# Minibinder design against a DjlA N-terminal domain-containing protein

The target is the co-chaperone DjlA N-terminal domain-containing protein from unclassified Deltaproteobacteria.

Target sequence: MELQQLKSLLDILMAAAAIDGHTALEERKVIQDYLEEMGLIDADQRTELESHRWSFDPEFFHLEAAVKGLGRLGSEERVKVIKLLERVEEADGVIDIQEADFIQRVASKLGANPDEIEALTVEIIEMAPPPLPKH

Starting binder: MSERARRLREEMEEFVEILKNPENADVEEARRRFIRVMEEYKRLSENDKKKLRRLLMKVMVLYLYFLSQQ

Predicted structure:
């Protein structure tokens, strides 16, 4: 993805995290790591994206401007954005209507169809054992 | 998973298929289904809620998307 698109995508994902109160720099780094895991970031883009995520202020986030900065996305890219949003919103295990509303608003602004939205993963199998107790 | 949770999962999966085909969906029926899903989910144990939370997210997002297109 182009650098300007990546900045806009980071803003959308950081805004999603802010709904749950997750605004720390460490959490923002985790969000950039998600993008790197998906192969969306080139090595020469990392430093500017780091600077960009440091300056993020959820109080000044504007969804329409961020979606405009993403530009036109193909179907595969729209699905990736929706899955990233779910991953960010699911991080603390609590789901509410504000989180679903944000994902819906992003999906609508991107022109996503119901099949692309349905790509959200369903976890039916029992989760891994709880983390080991600390020593 | 409890029998109530299994029934709710089936209900949610059916609702997802309805919402994916909005041209055949009635707004009032969709609203009734959504209200029932939310009420049934609240009544689940915490363990069963964890098992169904991703599916609930999918239902919520699809329902809100359906409403936004009306």
């Amino acid at each position: 993805m182009e650098l300007q698109q990546l900045k806009s995508l980071l803003d959308i994902l950081m805004a999603a995290a802010a709904i749950d109160g997750h605004t720390a720099l460490e959490e923002r780094k985790v969000i950039q790591d998600y993008l790197e895991e998906m192969g969306l970031i080139d090595a020469d883009q990392r430093t500017e994206l780091e600077s960009h995520r440091w300056s993020f202020d959820p109080e000044f986030f504007h969804l329409e401007a961020a979606v405009k900065g993403l530009g036109r996305l193909g179907s595969e890219e729209r699905v990736k954005v929706i899955k990233l949003l779910e991953r960010v919103e699911e991080a603390d295990g609590v789901i509410d209507i504000q989180e679903a509303d944000f994902i819906q608003r992003v999906a609508s602004k991107l022109g996503a169809n119901p099949d692309e939205i349905e790509a959200l993963t369903v976890e039916i199998i029992e989760m891994a054992p709880p983390p080991l107790p600390k020593h | 998973m409890s029998e109530r949770a299994r029934r709710l999962r089936e209900e949610m999966e059916e609702f997802v298929e309805i919402l994916k085909n909005p041209e055949n969906a009635d707004v009032e029926e969709a609203r009734r289904r959504f209200i029932r899903v939310m009420e049934e989910y609240k009544r689940l144990s915490e363990n069963d809620k964890k098992k169904l939370r991703r599916l609930l997210m999918k239902v919520m997002v699809l329902y809100l998307y359906f409403l936004s297109q009306q």

All structures and outcomes here are computed predictions; no binding was measured.

## Helix 1 and the contacts around target Glu90

The modeled complex suggests that R9L/R54K leaves binding about where it is in the starting design, which remains the running best. Binder Arg54 forms salt bridges with target Glu86, Glu90 and Glu123, whereas lysine keeps only the Glu90 bridge. Binder position 9 goes from no lasting contact to grazing target Ile124.

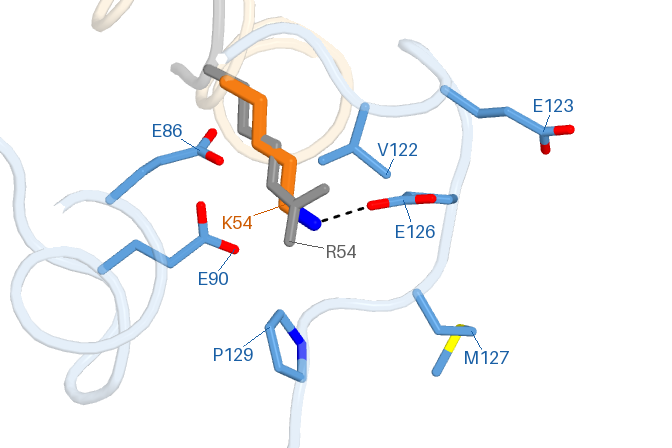
R54K beside target Glu86, Glu90 and Glu123, with the old side chain gray, the new one orange and target residues blue. Here and below, any dashes link polar atoms that lie close in one sampled model; the text counts only contacts that most of the models share.

Against the running best, E13M is predicted to tie on binding and is not kept. Neither side chain at this helix 1 position holds a contact with the target, although binder Leu62 now reaches target Glu118.

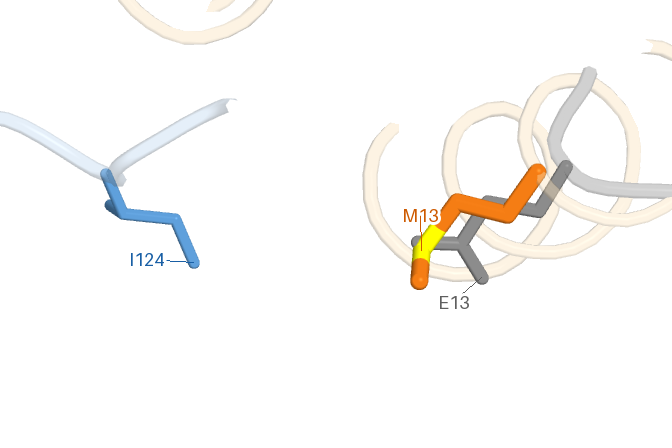
E13M with target Ile124.

The expected effect of R53Y/R54K/L55F on affinity is detrimental. In binder helix 3, Tyr53 adds a hydrogen bond to the backbone of target Glu89, but Lys54 bridges only to Glu90 and Phe55 loses leucine's contact with target Val122. The losses may outweigh the gain, and the design is dropped.

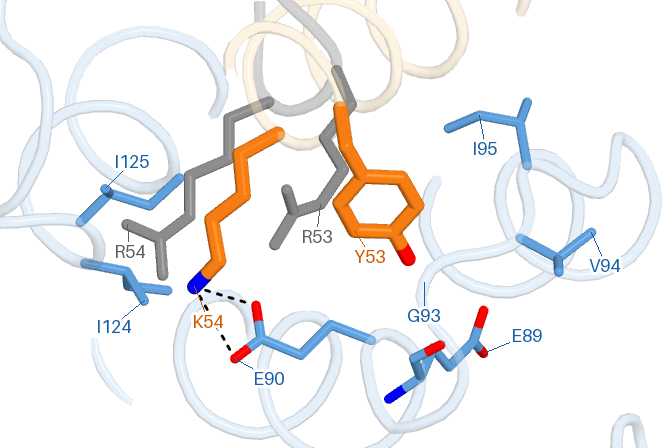
R54K and R53Y near target Glu89, Glu90 and Ile95.

Grafting R54K/M57L/S68A onto the running best improves its predicted grip, and this becomes the new running best. Binder Leu57 keeps methionine's hydrophobic contacts with target Ile95, Ala100 and Ile103 and adds Glu86. Lys54 rests on target Glu90 without arginine's salt bridges, and Ala68 gives up hydrogen bonds to target Gln104 and Ser108. The less flexible leucine may suit this patch, but no substitution can be credited alone.

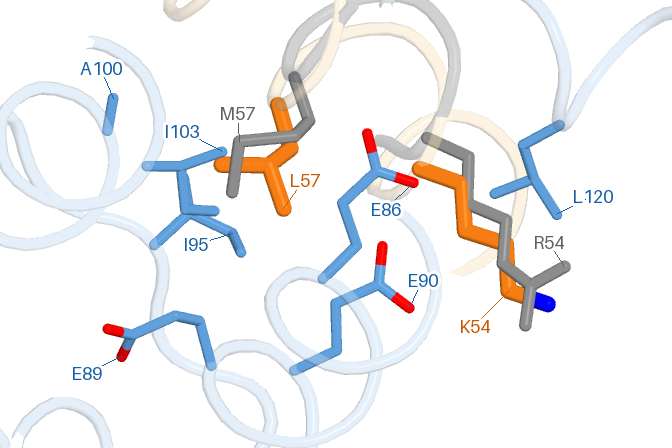
M57L and R54K with target Glu86, Glu90, Ile95 and Ile103.

## Target Ile97 and the interface rim

Following E17D/R53Q/M60E, the complex is predicted to be far less stable, and the design is dropped. It cannot be placed reliably, so its contacts are unknown. Binder Met60 lies against target Ile95, Asp96, Ile97 and Ala100, where glutamate would plausibly bury a charge beside another acid. Replacing Arg53 may also cost its hydrogen bond to the backbone of target Gly93.

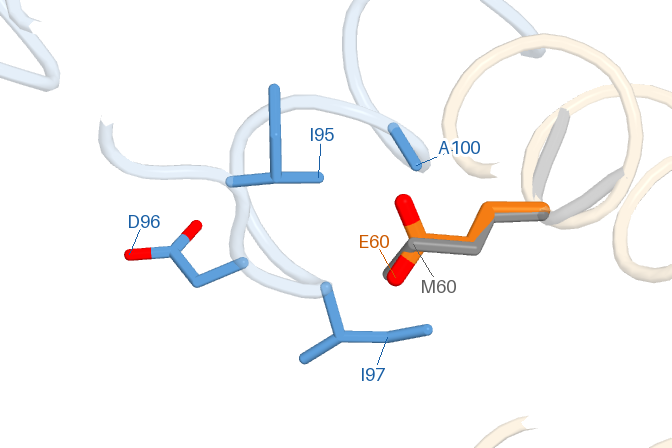
M60E laid onto the earlier design's pose, with target Ile95, Asp96 and Ile97.

The L64F variant is modeled to engage the target less strongly than the running best, so leucine stays. Both side chains touch target Ile97, Ala100, Asp101 and Gln104, but neighboring binder Met60 loses target Ile95. The ring may disturb local packing more than new contacts from binder Lys54 and Lys58 can offset.

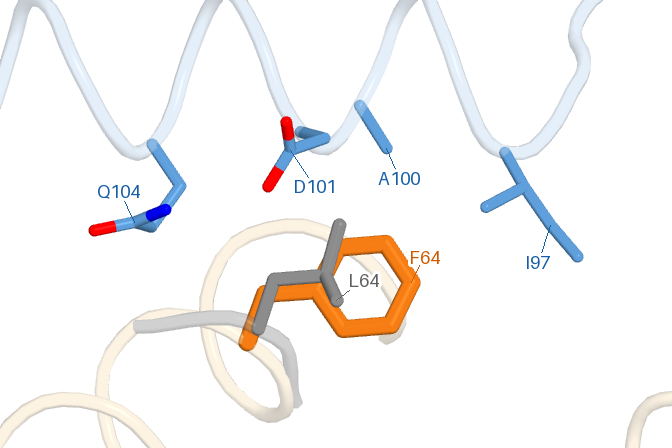
L64F against target Ile97, Ala100, Asp101 and Gln104.

The modeled complex suggests that Q69H tightens binding, and it is carried forward. At the end of binder helix 3, glutamine has no lasting contact, while histidine just brushes target Ser108, which binder Tyr65 stops touching. These small changes do not explain the gain.

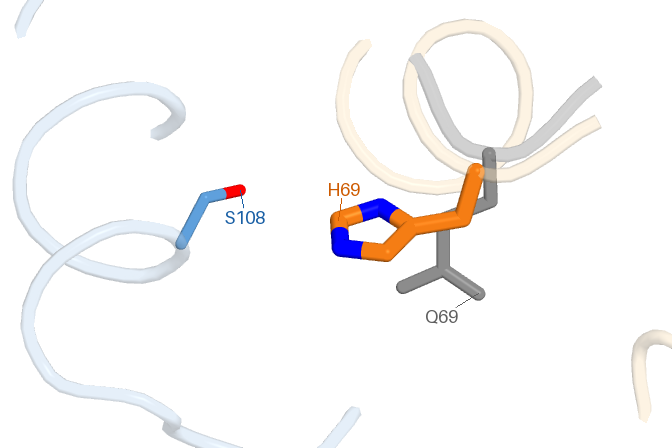
Q69H with target Ser108.

Against the running best, R9M/E13M is predicted to win on binding, and both substitutions are kept. Neither helix 1 position contacts the target consistently before or after, so the contacts offer no explanation. E13M alone ties on the starting design, which hints at a role for Met9 or the combination.

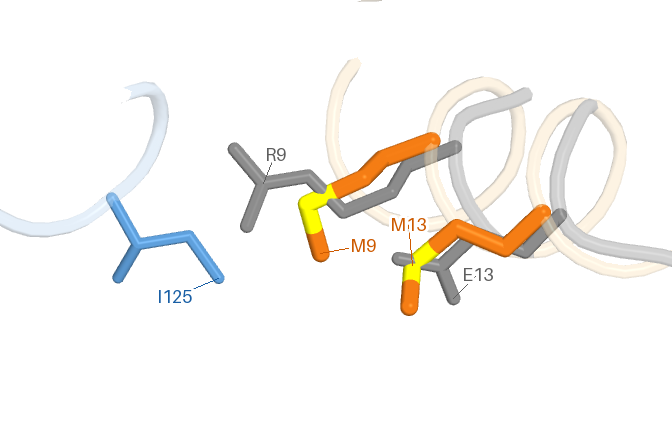
R9M and E13M with target Ile125.

## The hydrophobic center around target Ile103 and Ile117

The expected effect of V61M on affinity is strongly detrimental, so valine stays. Binder Val61 sits among target Ala100, Ile103, Gln104 and Ile117. Methionine loses Ala100 and Gln104 and reaches target Leu120 as the binder shifts position, suggesting that the site cannot comfortably hold a longer side chain.

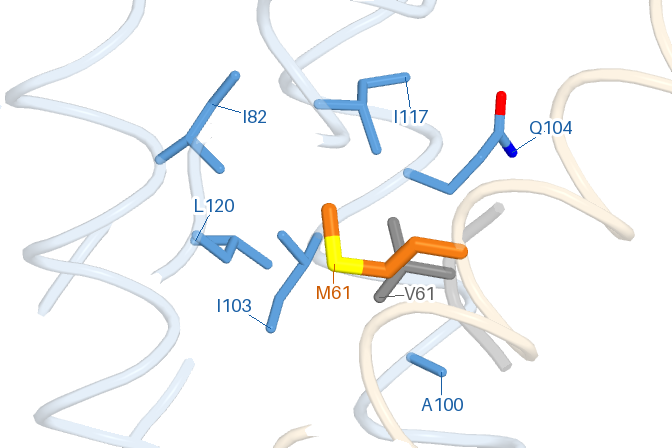
V61M among target Ala100, Ile103, Ile117 and Leu120.

Grafting R53Y/L57V/L64A onto the running best greatly loosens its predicted grip, and the design is set aside. Binder Val57 no longer reaches target Ala100 or Ile103, and Ala64 keeps only Gln104. Tyr53 hydrogen-bonds to the backbone of target Ile95, and the binder moves. Shortening both leucines probably removes too much hydrophobic contact.

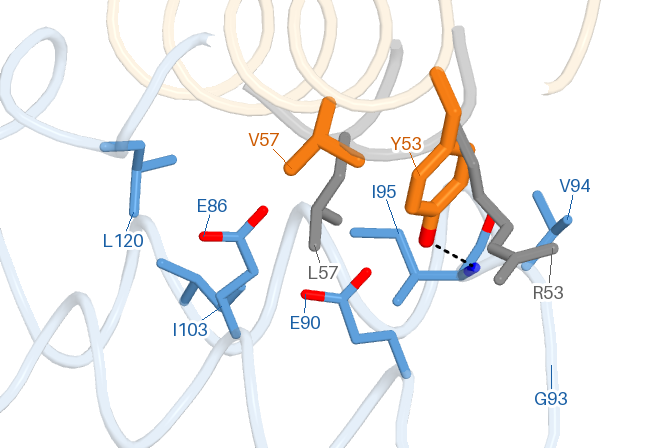
R53Y and L57V with target Glu90, Ile95 and Ile103.

Following R53T/L55W/V61L, the computed complex is much less stable, and the running best stands. Binder Thr53 loses target Gly93 and Ile95, and Trp55 loses target Ile124. Leu61 keeps valine's partners, but binder Leu57 comes away from target Ala100 and Ile103. Extra bulk at position 61 may again contribute.

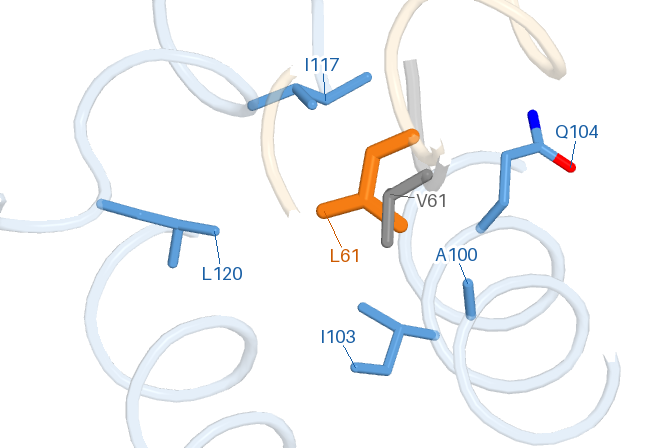
V61L among target Ala100, Ile103, Gln104 and Ile117.

The L62E/L64M variant is expected to engage the target far less strongly than the running best and is dropped. No dependable bound arrangement emerges. Binder Leu62 covers target Pro114 and Ile117, so glutamate would presumably put a charge on a nonpolar surface near target Glu118. The share due to Met64 is unknown.

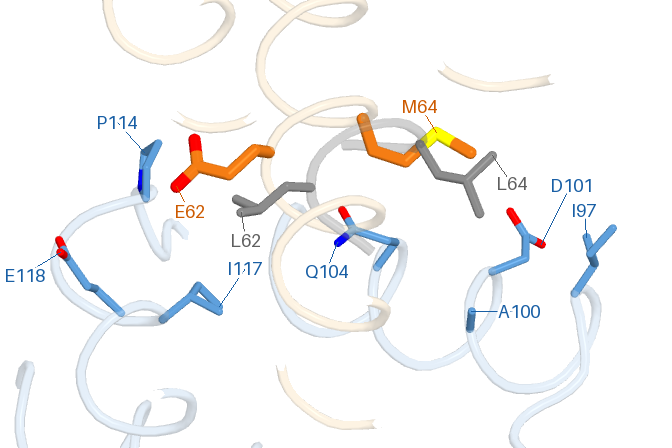
L64M and L62E laid onto the earlier design's pose, with target Ile97, Pro114 and Ile117.

The modeled complex suggests that K51W/L52A/M60L loosens binding relative to the running best, which stays. Binder Leu60 retains target Ala100 but loses Ile95, Asp96 and Ile97. Trp51 gains target Pro129, and position 52 stays out of contact. Methionine's reach may matter at position 60.

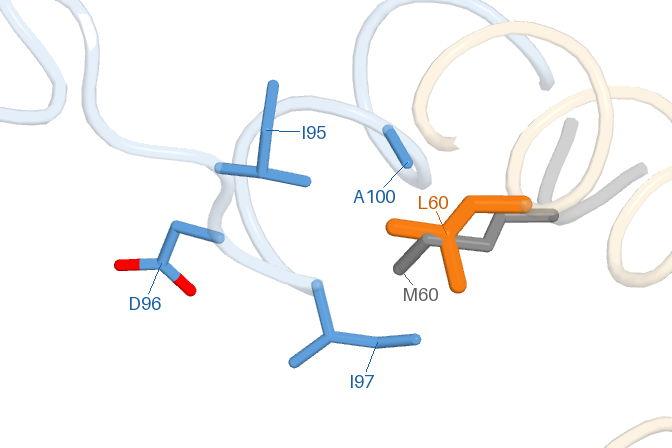
M60L with target Ile95, Asp96, Ile97 and Ala100.

## Charged and nonpolar sites along helix 3

Against the running best, K58A is predicted to tie on binding and is not adopted. Alanine keeps target Leu120 but loses the salt bridge to Glu86 and the hydrogen bond to the Ile117 backbone. Binder Lys54 picks up bridges to target Glu86 and Glu90, which may compensate.

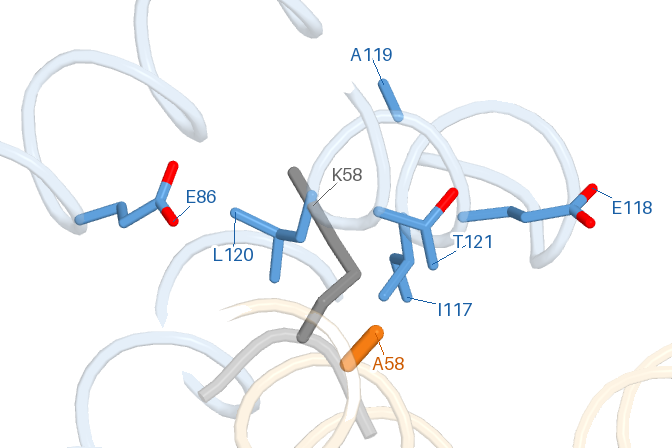
K58A with target Glu86, Ile117 and Leu120.

The expected effect of L52V/L62M on affinity is strongly detrimental, so both leucines stay. Binder Met62 trades target Pro114 and Ile117 for Glu118, and binder Lys20 loses target Pro114 and its salt bridge to Asp115. Position 62 is the likelier cause, though position 52, which has no lasting target contact, could act through the binder's fold.

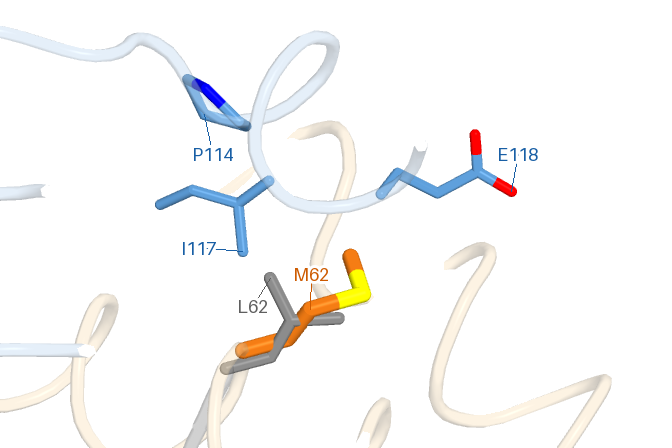
L62M with target Pro114, Ile117 and Glu118.

Grafting R53K/K54Y onto the running best loosens its predicted grip, and neither is kept. Both binder positions retain their partners, with new hydrogen bonds from Lys53 to the target's Glu90 backbone and from Tyr54 to target Glu86. The contacts do not explain the loss, though removing a positive charge beside these acids may matter.

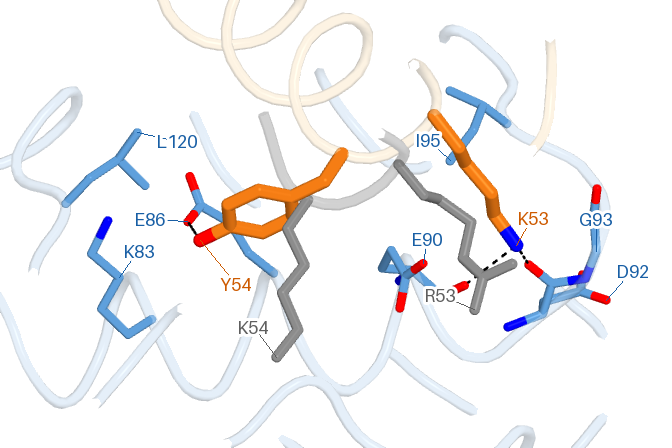
R53K and K54Y near target Glu86, Glu90 and Ile95.

Following K51R/K54D, the complex is predicted to be far less stable, and the design is dropped. Its placement on the target is too uncertain to assign contacts. Binder Lys54 rests on target Glu90, so aspartate there would probably be repelled.

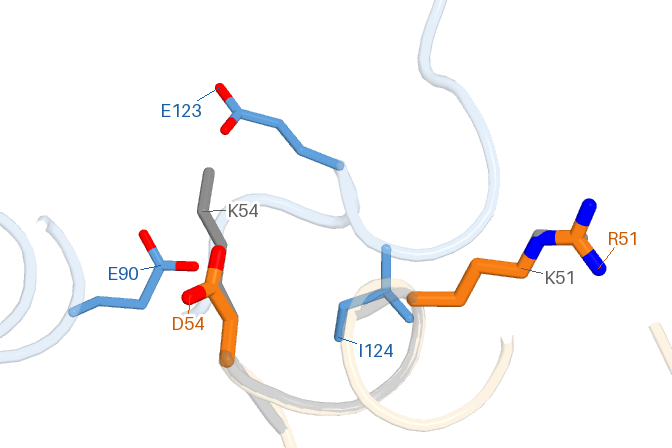
K54D and K51R laid onto the earlier design's pose, with target Glu90 and Glu123.

The K51R/L64Y variant is modeled to engage the target much less strongly than the running best and is not kept. Binder position 51 remains out of contact. Tyr64 keeps target Ile97, Ala100 and Gln104 but loses Asp101. Together with L64F, this suggests that rings fit poorly here, although Arg51 may share the cost.

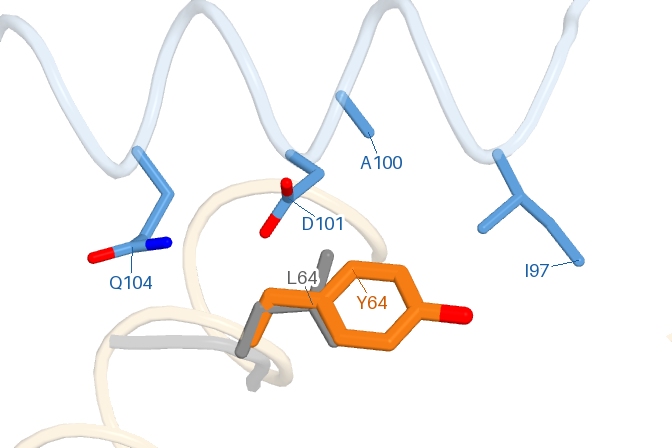
L64Y against target Ile97, Ala100, Asp101 and Gln104.

## The whole interface

The best design carries R9M/E13M/R54K/M57L/S68A/Q69H. It is predicted to bind far better than the start, with a confidently modeled interface.

Final binder: MSERARRLMEEMMEFVEILKNPENADVEEARRRFIRVMEEYKRLSENDKKKLRKLLLKVMVLYLYFLAHQ

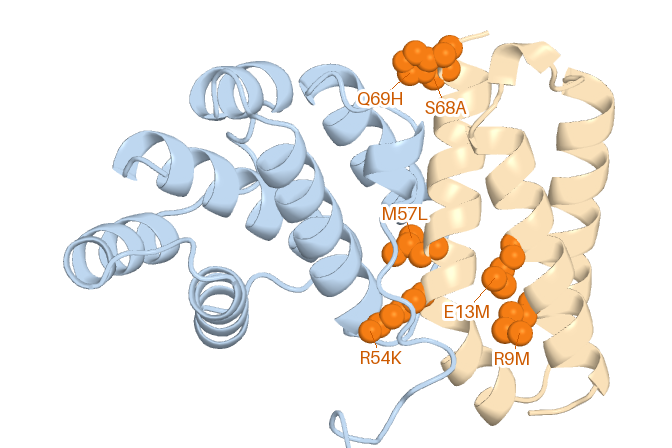
The final complex, with the target pale blue, the binder pale orange and side chains that differ from the start as orange spheres.

The predictions favor a closely fitted nonpolar face on binder helix 3. Leu57, Met60, Val61 and Leu64 cover target Ile95, Ile97, Ala100 and Ile103, while binder Leu62 and Tyr65 cover target Pro114 and Ile117. Single substitutions support compact valine over methionine at 61 and leucine over phenylalanine at 64. The preferences at 57, 60 and 62 are inferred from combined substitutions.

Around this face, the models favor positive side chains near the target's acids: binder Lys20 by target Asp115 and Glu118, and binder Arg53 and Lys54 by target Glu90. Individual salt bridges, such as that of binder Lys58, appear dispensable. His69 and the Met9/Met13 pair help the binder for reasons the contacts do not reveal. The predictions argue against acids at binder positions 54, 60 and 62, longer side chains at 61, rings at 64, and shortening 57 and 64 together.